The starting design was a 66-residue minibinder that rested mainly its fourth helix against an SRPBCC family protein from Exiguobacterium. All structures here were predicted, and every verdict on binding was computed from them rather than measured.

Target: MGAVKSHVEGNTLVVERSFRASRELVFEAFSSPTHLESWWGPAGWKTEVRTFAFEPGGTWHYKMTCVDKNQGDYYGMESWGKSTFVEITPHRKIVYTDAFSDADGNINSDFPVMTITNEFLDIPHGTLLVSRSEFSDVESLEKVVETGAVEGFASQLERLDAIVSR

Starting binder: MKREELEAFAKKYGLESEDALLEAAKAVLGDRFDRILKRSSGKAAKEYAALAVLYLAQRFGVTPPR

Folding the sequences together gives this model.
């Protein structure tokens, strides 16, 4: 339990991880700006939520800042994201789009907008998270996986586990 | 874009020591990166490659390459 597994379904990357926590607690880690600030982003980066409206059509606008001086030229750099929630089934499912943005919330249309579906399933002794990320094509999916996307997501989910296991 | 063209471009604009930036740009932007290269300066291409690294960090938690 706790190991990340991944596979590909067409143009969709599927990442799975089990948690010993209840479905409600795991779901809350995705629905609370305070929780998201604790686990979202790569190690050495600080996430700050500017706006958060957890409802269909609501948005999540956030900044990540590199606070690890061991990351060289990235130290002090800022990145902004903006997500729009499409569907929310309490404690069961979250569908949202995720986009690259500026500090004012303007979407950078040169970058992809991705649709993510997170499902929260009961299993013996916990919860299975099934996260589906839709890519525009198989080549894009393969290249992003080669950059370490599964490992990066696994690292974030380890921090999520630490939150929900307390 | 062919490997030879990418390598020549990277050398011209000082990106040859930043292969990870170019790979991030190709992974995130795909054909759009090729179009950016056609209409932009090397400075703009380097900026887009850096933004692609930030996109991967933001979306997937990928630690930026050194």
């Amino acid at each position: 339990m706790g190991a990340v597994k991944s596979h590909v379904e067409g143009n969709t990357l599927v990442v799975e991880r089990s948690f010993r926590a209840s479905r409600e607690l795991v779901f809350e880690a995705f629905s609370s700006p305070t929780h998201l600030e604790s686990w979202w982003g790569p190690a050495g980066w600080k996430t700050e939520v500017r706006t958060f409206a957890f409802e269909p059509g609501g948005t999540w606008h956030y900044k990540m800042t590199c606070v690890d001086k061991n990351q060289g030229d990235y130290y002090g750099m800022e990145s902004w994201g903006k997500s729009t929630f499409v569907e929310i089934t309490p404690h069961r499912k979250i569908v949202y789009t995720d986009a690259f943005s500026d500090a004012d919330g303007n979407i950078n249309s040169d970058f992809p907008v991705m649709t993510i579906t997170n499902e929260f399933l009961d299993i013996p002794h916990g919860t299975l998270l099934v996260s589906r990320s839709e890519f525009s094509d198989v080549e894009s999916l393969e290249k992003v996986v080669e950059t370490g996307a599964v490992e990066g997501f696994a690292s974030q989910l380890e921090r999520l586990d630490a939150i929900v296991s307390r | 874009m062919k490997r030879e063209e990418l390598e020549a471009f990277a050398k011209k604009y000082g990106l040859e020591s930043e292969d990870a930036l170019l790979e991030a740009a190709k992974a995130v932007l795909g054909d759009r990166f090729d179009r950016i290269l056609k209409r932009s300066s090397g400075k703009a291409a380097k900026e887009y490659a850096a933004l692609a690294v930030l996109y991967l960090a933001q979306r997937f938690g990928v630690t930026p390459p050194r």

On the binder's helix 4, L51, L54 and Y55 gathered around target F100, while Q58 and R59 hydrogen-bonded to the target's strands. Helices 2 and 3 and the tail added flanking contacts. Edits always refer to the binder, and each trial started from the best design so far, the parent sequence.

Trial 1 swapped in K26R, L29D and A57P, and the binder ended up far weaker in prediction. It could not be placed reliably. L29D put a charge where leucine had met target F111, and proline may have distorted helix 4 beside target P42.

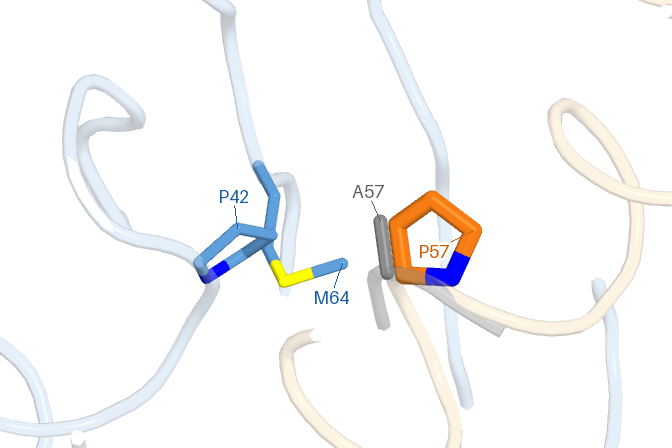
A57P near target P42 and M64, with the old side chain gray, the new one orange and target residues blue. Each close-up shows one of several predicted models, with close polar atoms joined by dashes; the description keeps to bonds found in a majority of the models.

Trial 2 evaluated Y48A, Y55F and V62F, and predicted binding fell far below the parent sequence's. No dependable pose emerged. The lost tyrosines had hydrogen-bonded to target D110 and the target P112 backbone, respectively, and neither replacement side chain could do so.

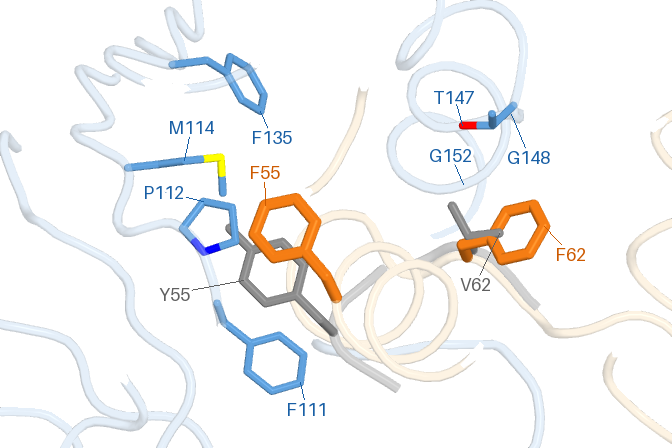
Y55F and V62F with target F111, P112 and G148.

In trial 3, the A27V, A50K and F60T variant showed improved predicted binding. V27 met target E139 and K143. Position 50, previously without a steady partner, gained a salt bridge to target D73 and contact with target Y74. T60 gave up several hydrophobic contacts but kept the backbone hydrogen bond to target F153, suggesting that the ring was dispensable. All three edits were carried forward.

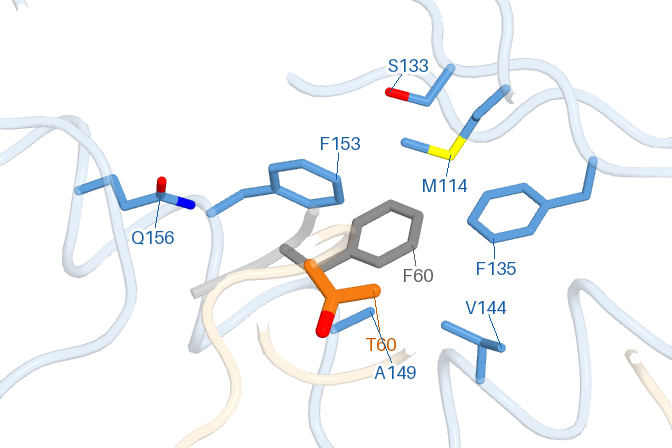
F60T among target M114, F135, A149 and F153.

With trial 4's A24E, L29M, R32K and L51V, the target was expected to be held far more weakly. The pose was uncertain. Both leucines had touched target F111, and R32 had paired with target D110, so even conservative replacements may together have loosened the fit against that loop.

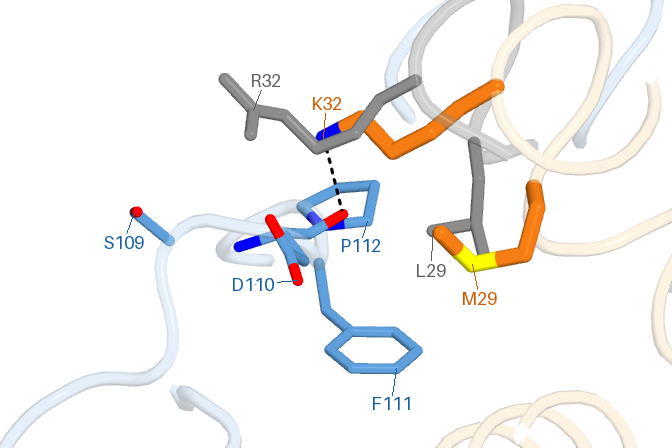
L29M and R32K beside target D110, F111 and P112.

Trial 5 introduced Q58R, T60F and V62F, leaving a far weaker predicted binder. R58 lost glutamine's hydrogen bond to target S79 and formed a salt bridge with target D98, while binder R59 lost its own. The arginines may have competed for one carboxylate, a cost the new phenylalanine contacts apparently did not repay.

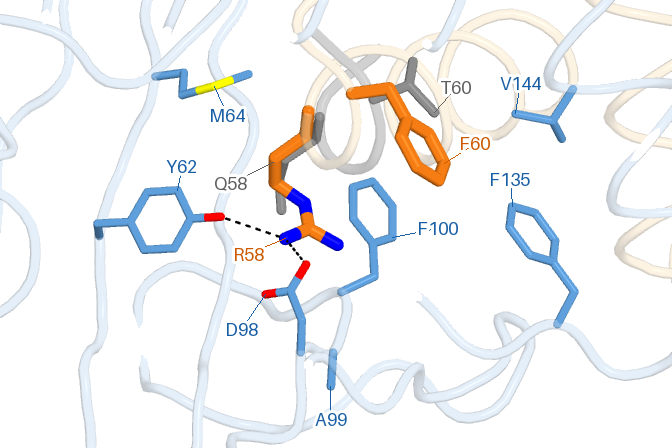
Q58R and T60F with target Y62, D98 and F135.

Trial 6 tested R32D, T60V and G61L, and modelled binding was far weaker than the parent sequence's. No placement was trustworthy. R32D turned attraction to target D110 into likely repulsion, and G61L may have crowded the turn after helix 4.

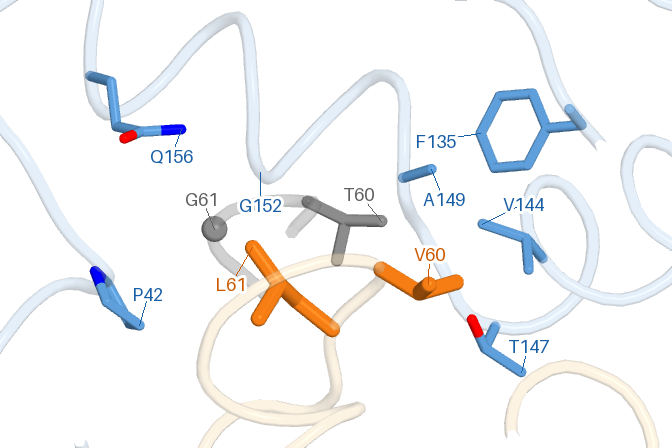
G61L and T60V, laid onto the parent sequence's pose, near target P42, A149 and G152.

In trial 7, the L29Y, K50Y, Q58Y and P65S variant showed greatly reduced predicted binding. It found no convincing pose. K50Y removed the charge facing target D73, and tyrosine may have been too large for Q58's place among target Y62, M64 and S79.

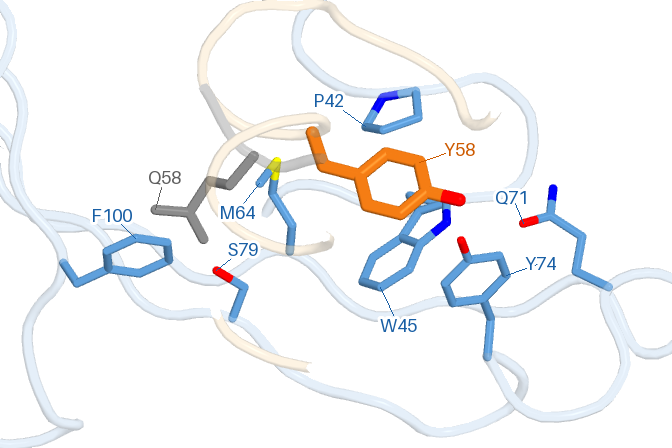
Q58Y with target M64, S79 and F100.

Trial 8's L51F, L54K, Y55A and R66E were predicted to loosen the hold on the target greatly. The pose was unresolved. L54K brought charge to a largely hydrophobic patch at target W45, Y74 and M77, while Y55A removed the ring lying against target F100, F111 and P112.

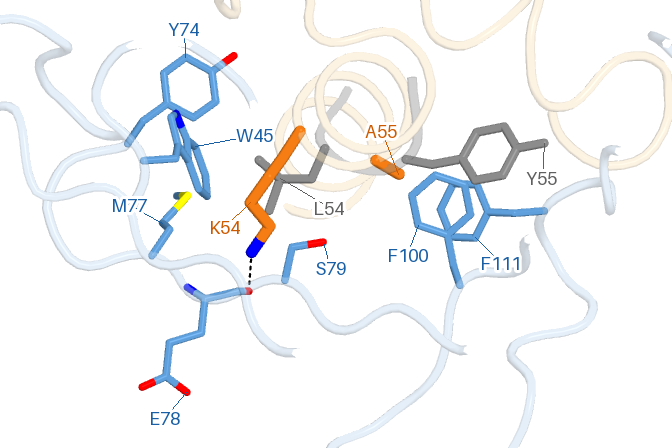
L54K and Y55A among target W45, Y74, F100 and F111.

Trial 9 swapped in I36T, K50R and A57G, and the binder came out far weaker in prediction. There was no reliable pose, and the old contacts explained little: I36 and A57 had only grazed the target, and R50 preserved the charge facing target D73. Glycine may have destabilized helix 4.

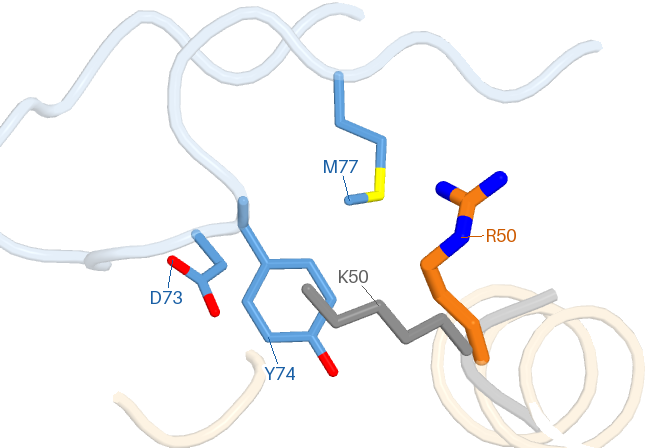
K50R beside target D73, Y74 and M77.

Trial 10 evaluated V28A and R59A, and this binder was computed to bind more weakly than the parent sequence. A28 no longer reached target S140. A59 lost arginine's salt bridge to target D98 and hydrogen bond to target Y62, interactions that a methyl group cannot supply.

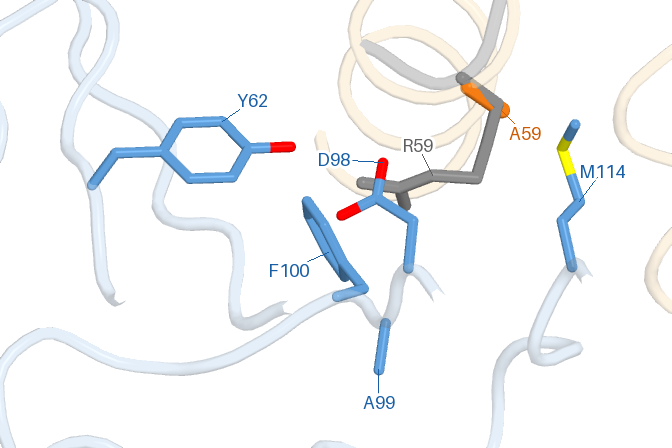
R59A with target Y62, D98 and M114.

In trial 11, the E18S, L21T, A57K and R66G variant showed sharply reduced predicted binding. Its placement was doubtful. The edits shortened side chains that had reached target Y74, T147, N70 and Q71, and put a long lysine near target P42, where room may have been limited.

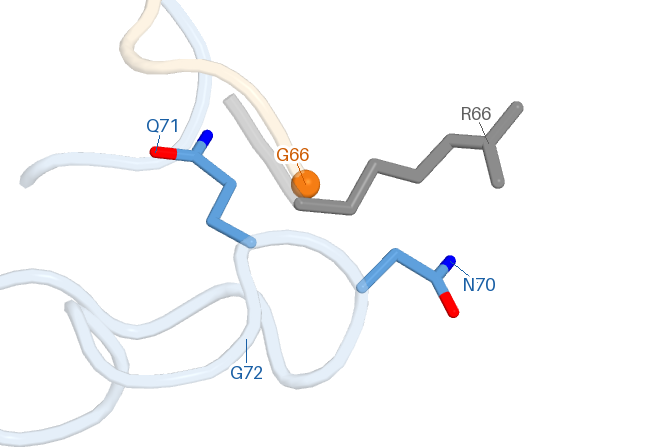
R66G near target N70 and Q71.

With trial 12's L21F and V62S, the target was expected to be held more tightly. F21 kept leucine's contact with target T147. In the tail, V62 had simply leaned on target G148, whereas S62 hydrogen-bonded to its backbone, a natural partner for a small hydroxyl. Either edit could have helped, and both entered the parent sequence.

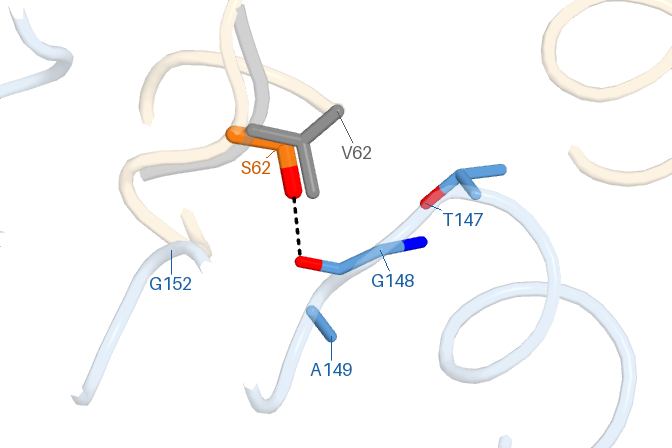
V62S beside target T147, G148 and A149.

Trial 13 introduced E18N, I36T, L51K and T63F, yielding a stronger predicted binder. T63 had touched target A43 and Q71, while F63 settled against target W45, Q71 and Y74, plausibly favoring the aromatic company. N18 retained a hydrogen bond to target Y74, and K51 still lay along target F100 and F111, presumably through its hydrocarbon stem. T36 had no lasting contact. All four were carried forward, with their separate contributions unknown.

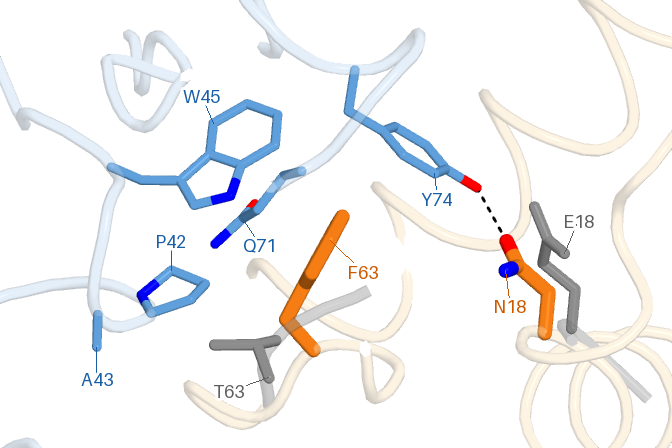
T63F and E18N with target W45, Q71 and Y74.

Trial 14 tested K50R, R59L, S62Q and F63W, and modelled binding was weaker than the parent sequence's. W63 added a hydrogen bond to target Q71. However, L59 could not pair with target D98, R50 lost contact with target D73, and Q62 dropped serine's hydrogen bonds to the target backbone at T147 and G148.

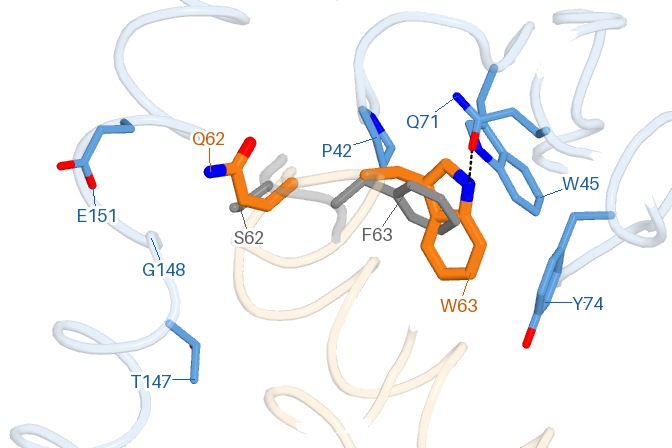
F63W and S62Q near target W45, Q71 and G148.

In trial 15, the K51E and L56I variant showed essentially unchanged predicted binding. E51 touched target F100 and F111 as lysine had, suggesting that charge mattered little there. I56, like leucine, only brushed target V144. The parent sequence was retained.

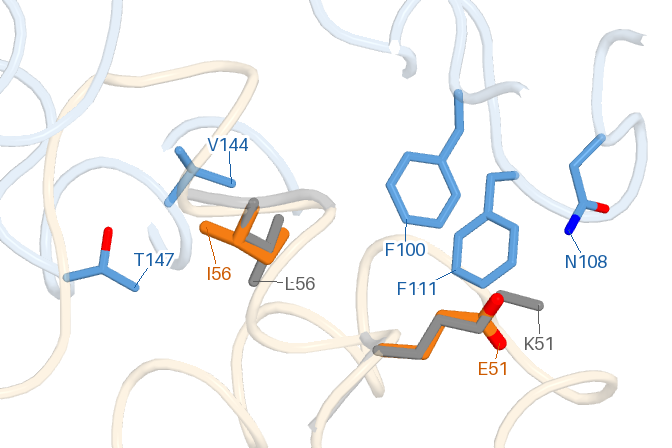
K51E and L56I with target F100, F111 and V144.

Trial 16's F21A, R35V and R59Y were expected to give a far weaker hold on the target. A21 scarcely reached target T147, and position 35 remained without a steady contact. Y59 met target M114 and F135 but forfeited the salt bridge to target D98, so hydrophobic contact seemed a poor substitute.

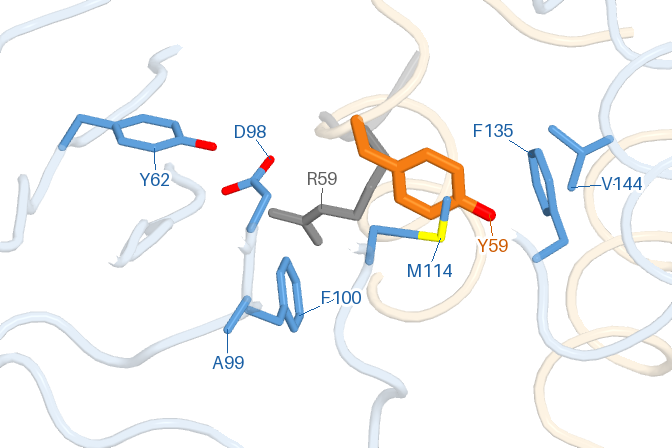
R59Y among target D98, M114 and F135.

Trial 17 swapped in L29P and R59K, and the binder ended up far weaker in prediction. The pose shifted. P29 lost contact with target F111 and may have disrupted the end of helix 2. K59 kept the positive charge but hydrogen-bonded to the backbone of target D98 instead of forming a salt bridge, hinting that arginine's shape also mattered.

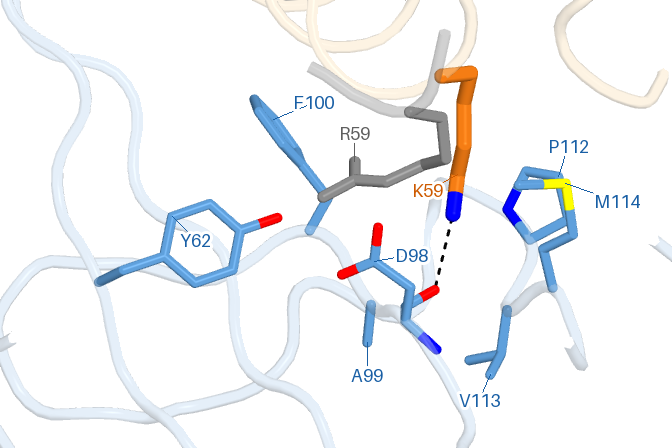
R59K with target D98, A99 and M114.

Trial 18 evaluated K50Y, R59D and T60Y, and predicted binding was far weaker than the parent sequence's. No credible pose was found. D59 would have faced a like charge at target D98, Y50 removed a positive charge near target D73, and Y60 added bulk beside target A149.

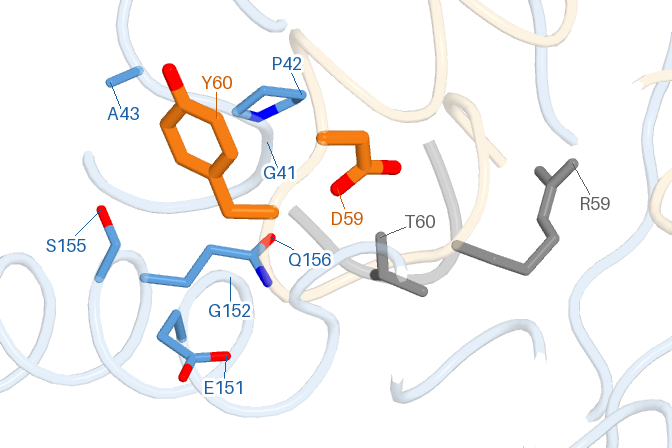
T60Y and R59D, laid onto the parent sequence's pose, near target P42, G152 and Q156.

The best design was therefore that of trial 13, carrying E18N, L21F, A27V, I36T, A50K, L51K, F60T, V62S and T63F. It was predicted to bind far better than the start, with a confidently modelled interface.

Final binder: MKREELEAFAKKYGLESNDAFLEAAKVVLGDRFDRTLKRSSGKAAKEYAKKAVLYLAQRTGSFPPR

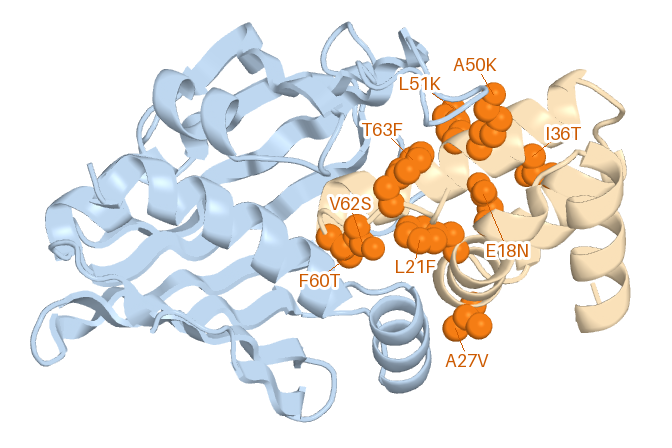
The final complex, with the target pale blue, the binder pale orange and side chains changed from the start as orange spheres.

For this target, the predictions favored a helix 4 with hydrophobic L54 against target W45, aromatic Y55 against target F100 and F111, polar Q58 at target S79, and R59 paired with target D98. Around that core, they favored L29 and R32 along the target's D110 to P112 loop, and lysine at binder position 50 near target D73. The improved designs also placed compact T60 by target F153, the S62 hydroxyl by the target backbone, and aromatic F63 against target W45 and Y74. Binder position 51 tolerated either charge.

The predictions disfavored every variant that replaced binder L29, Y55, Q58 or R59, put proline or glycine in a helix, or set an acid opposite target D98 or D110. Because the edits always came in groups, each of these preferences remained an inference.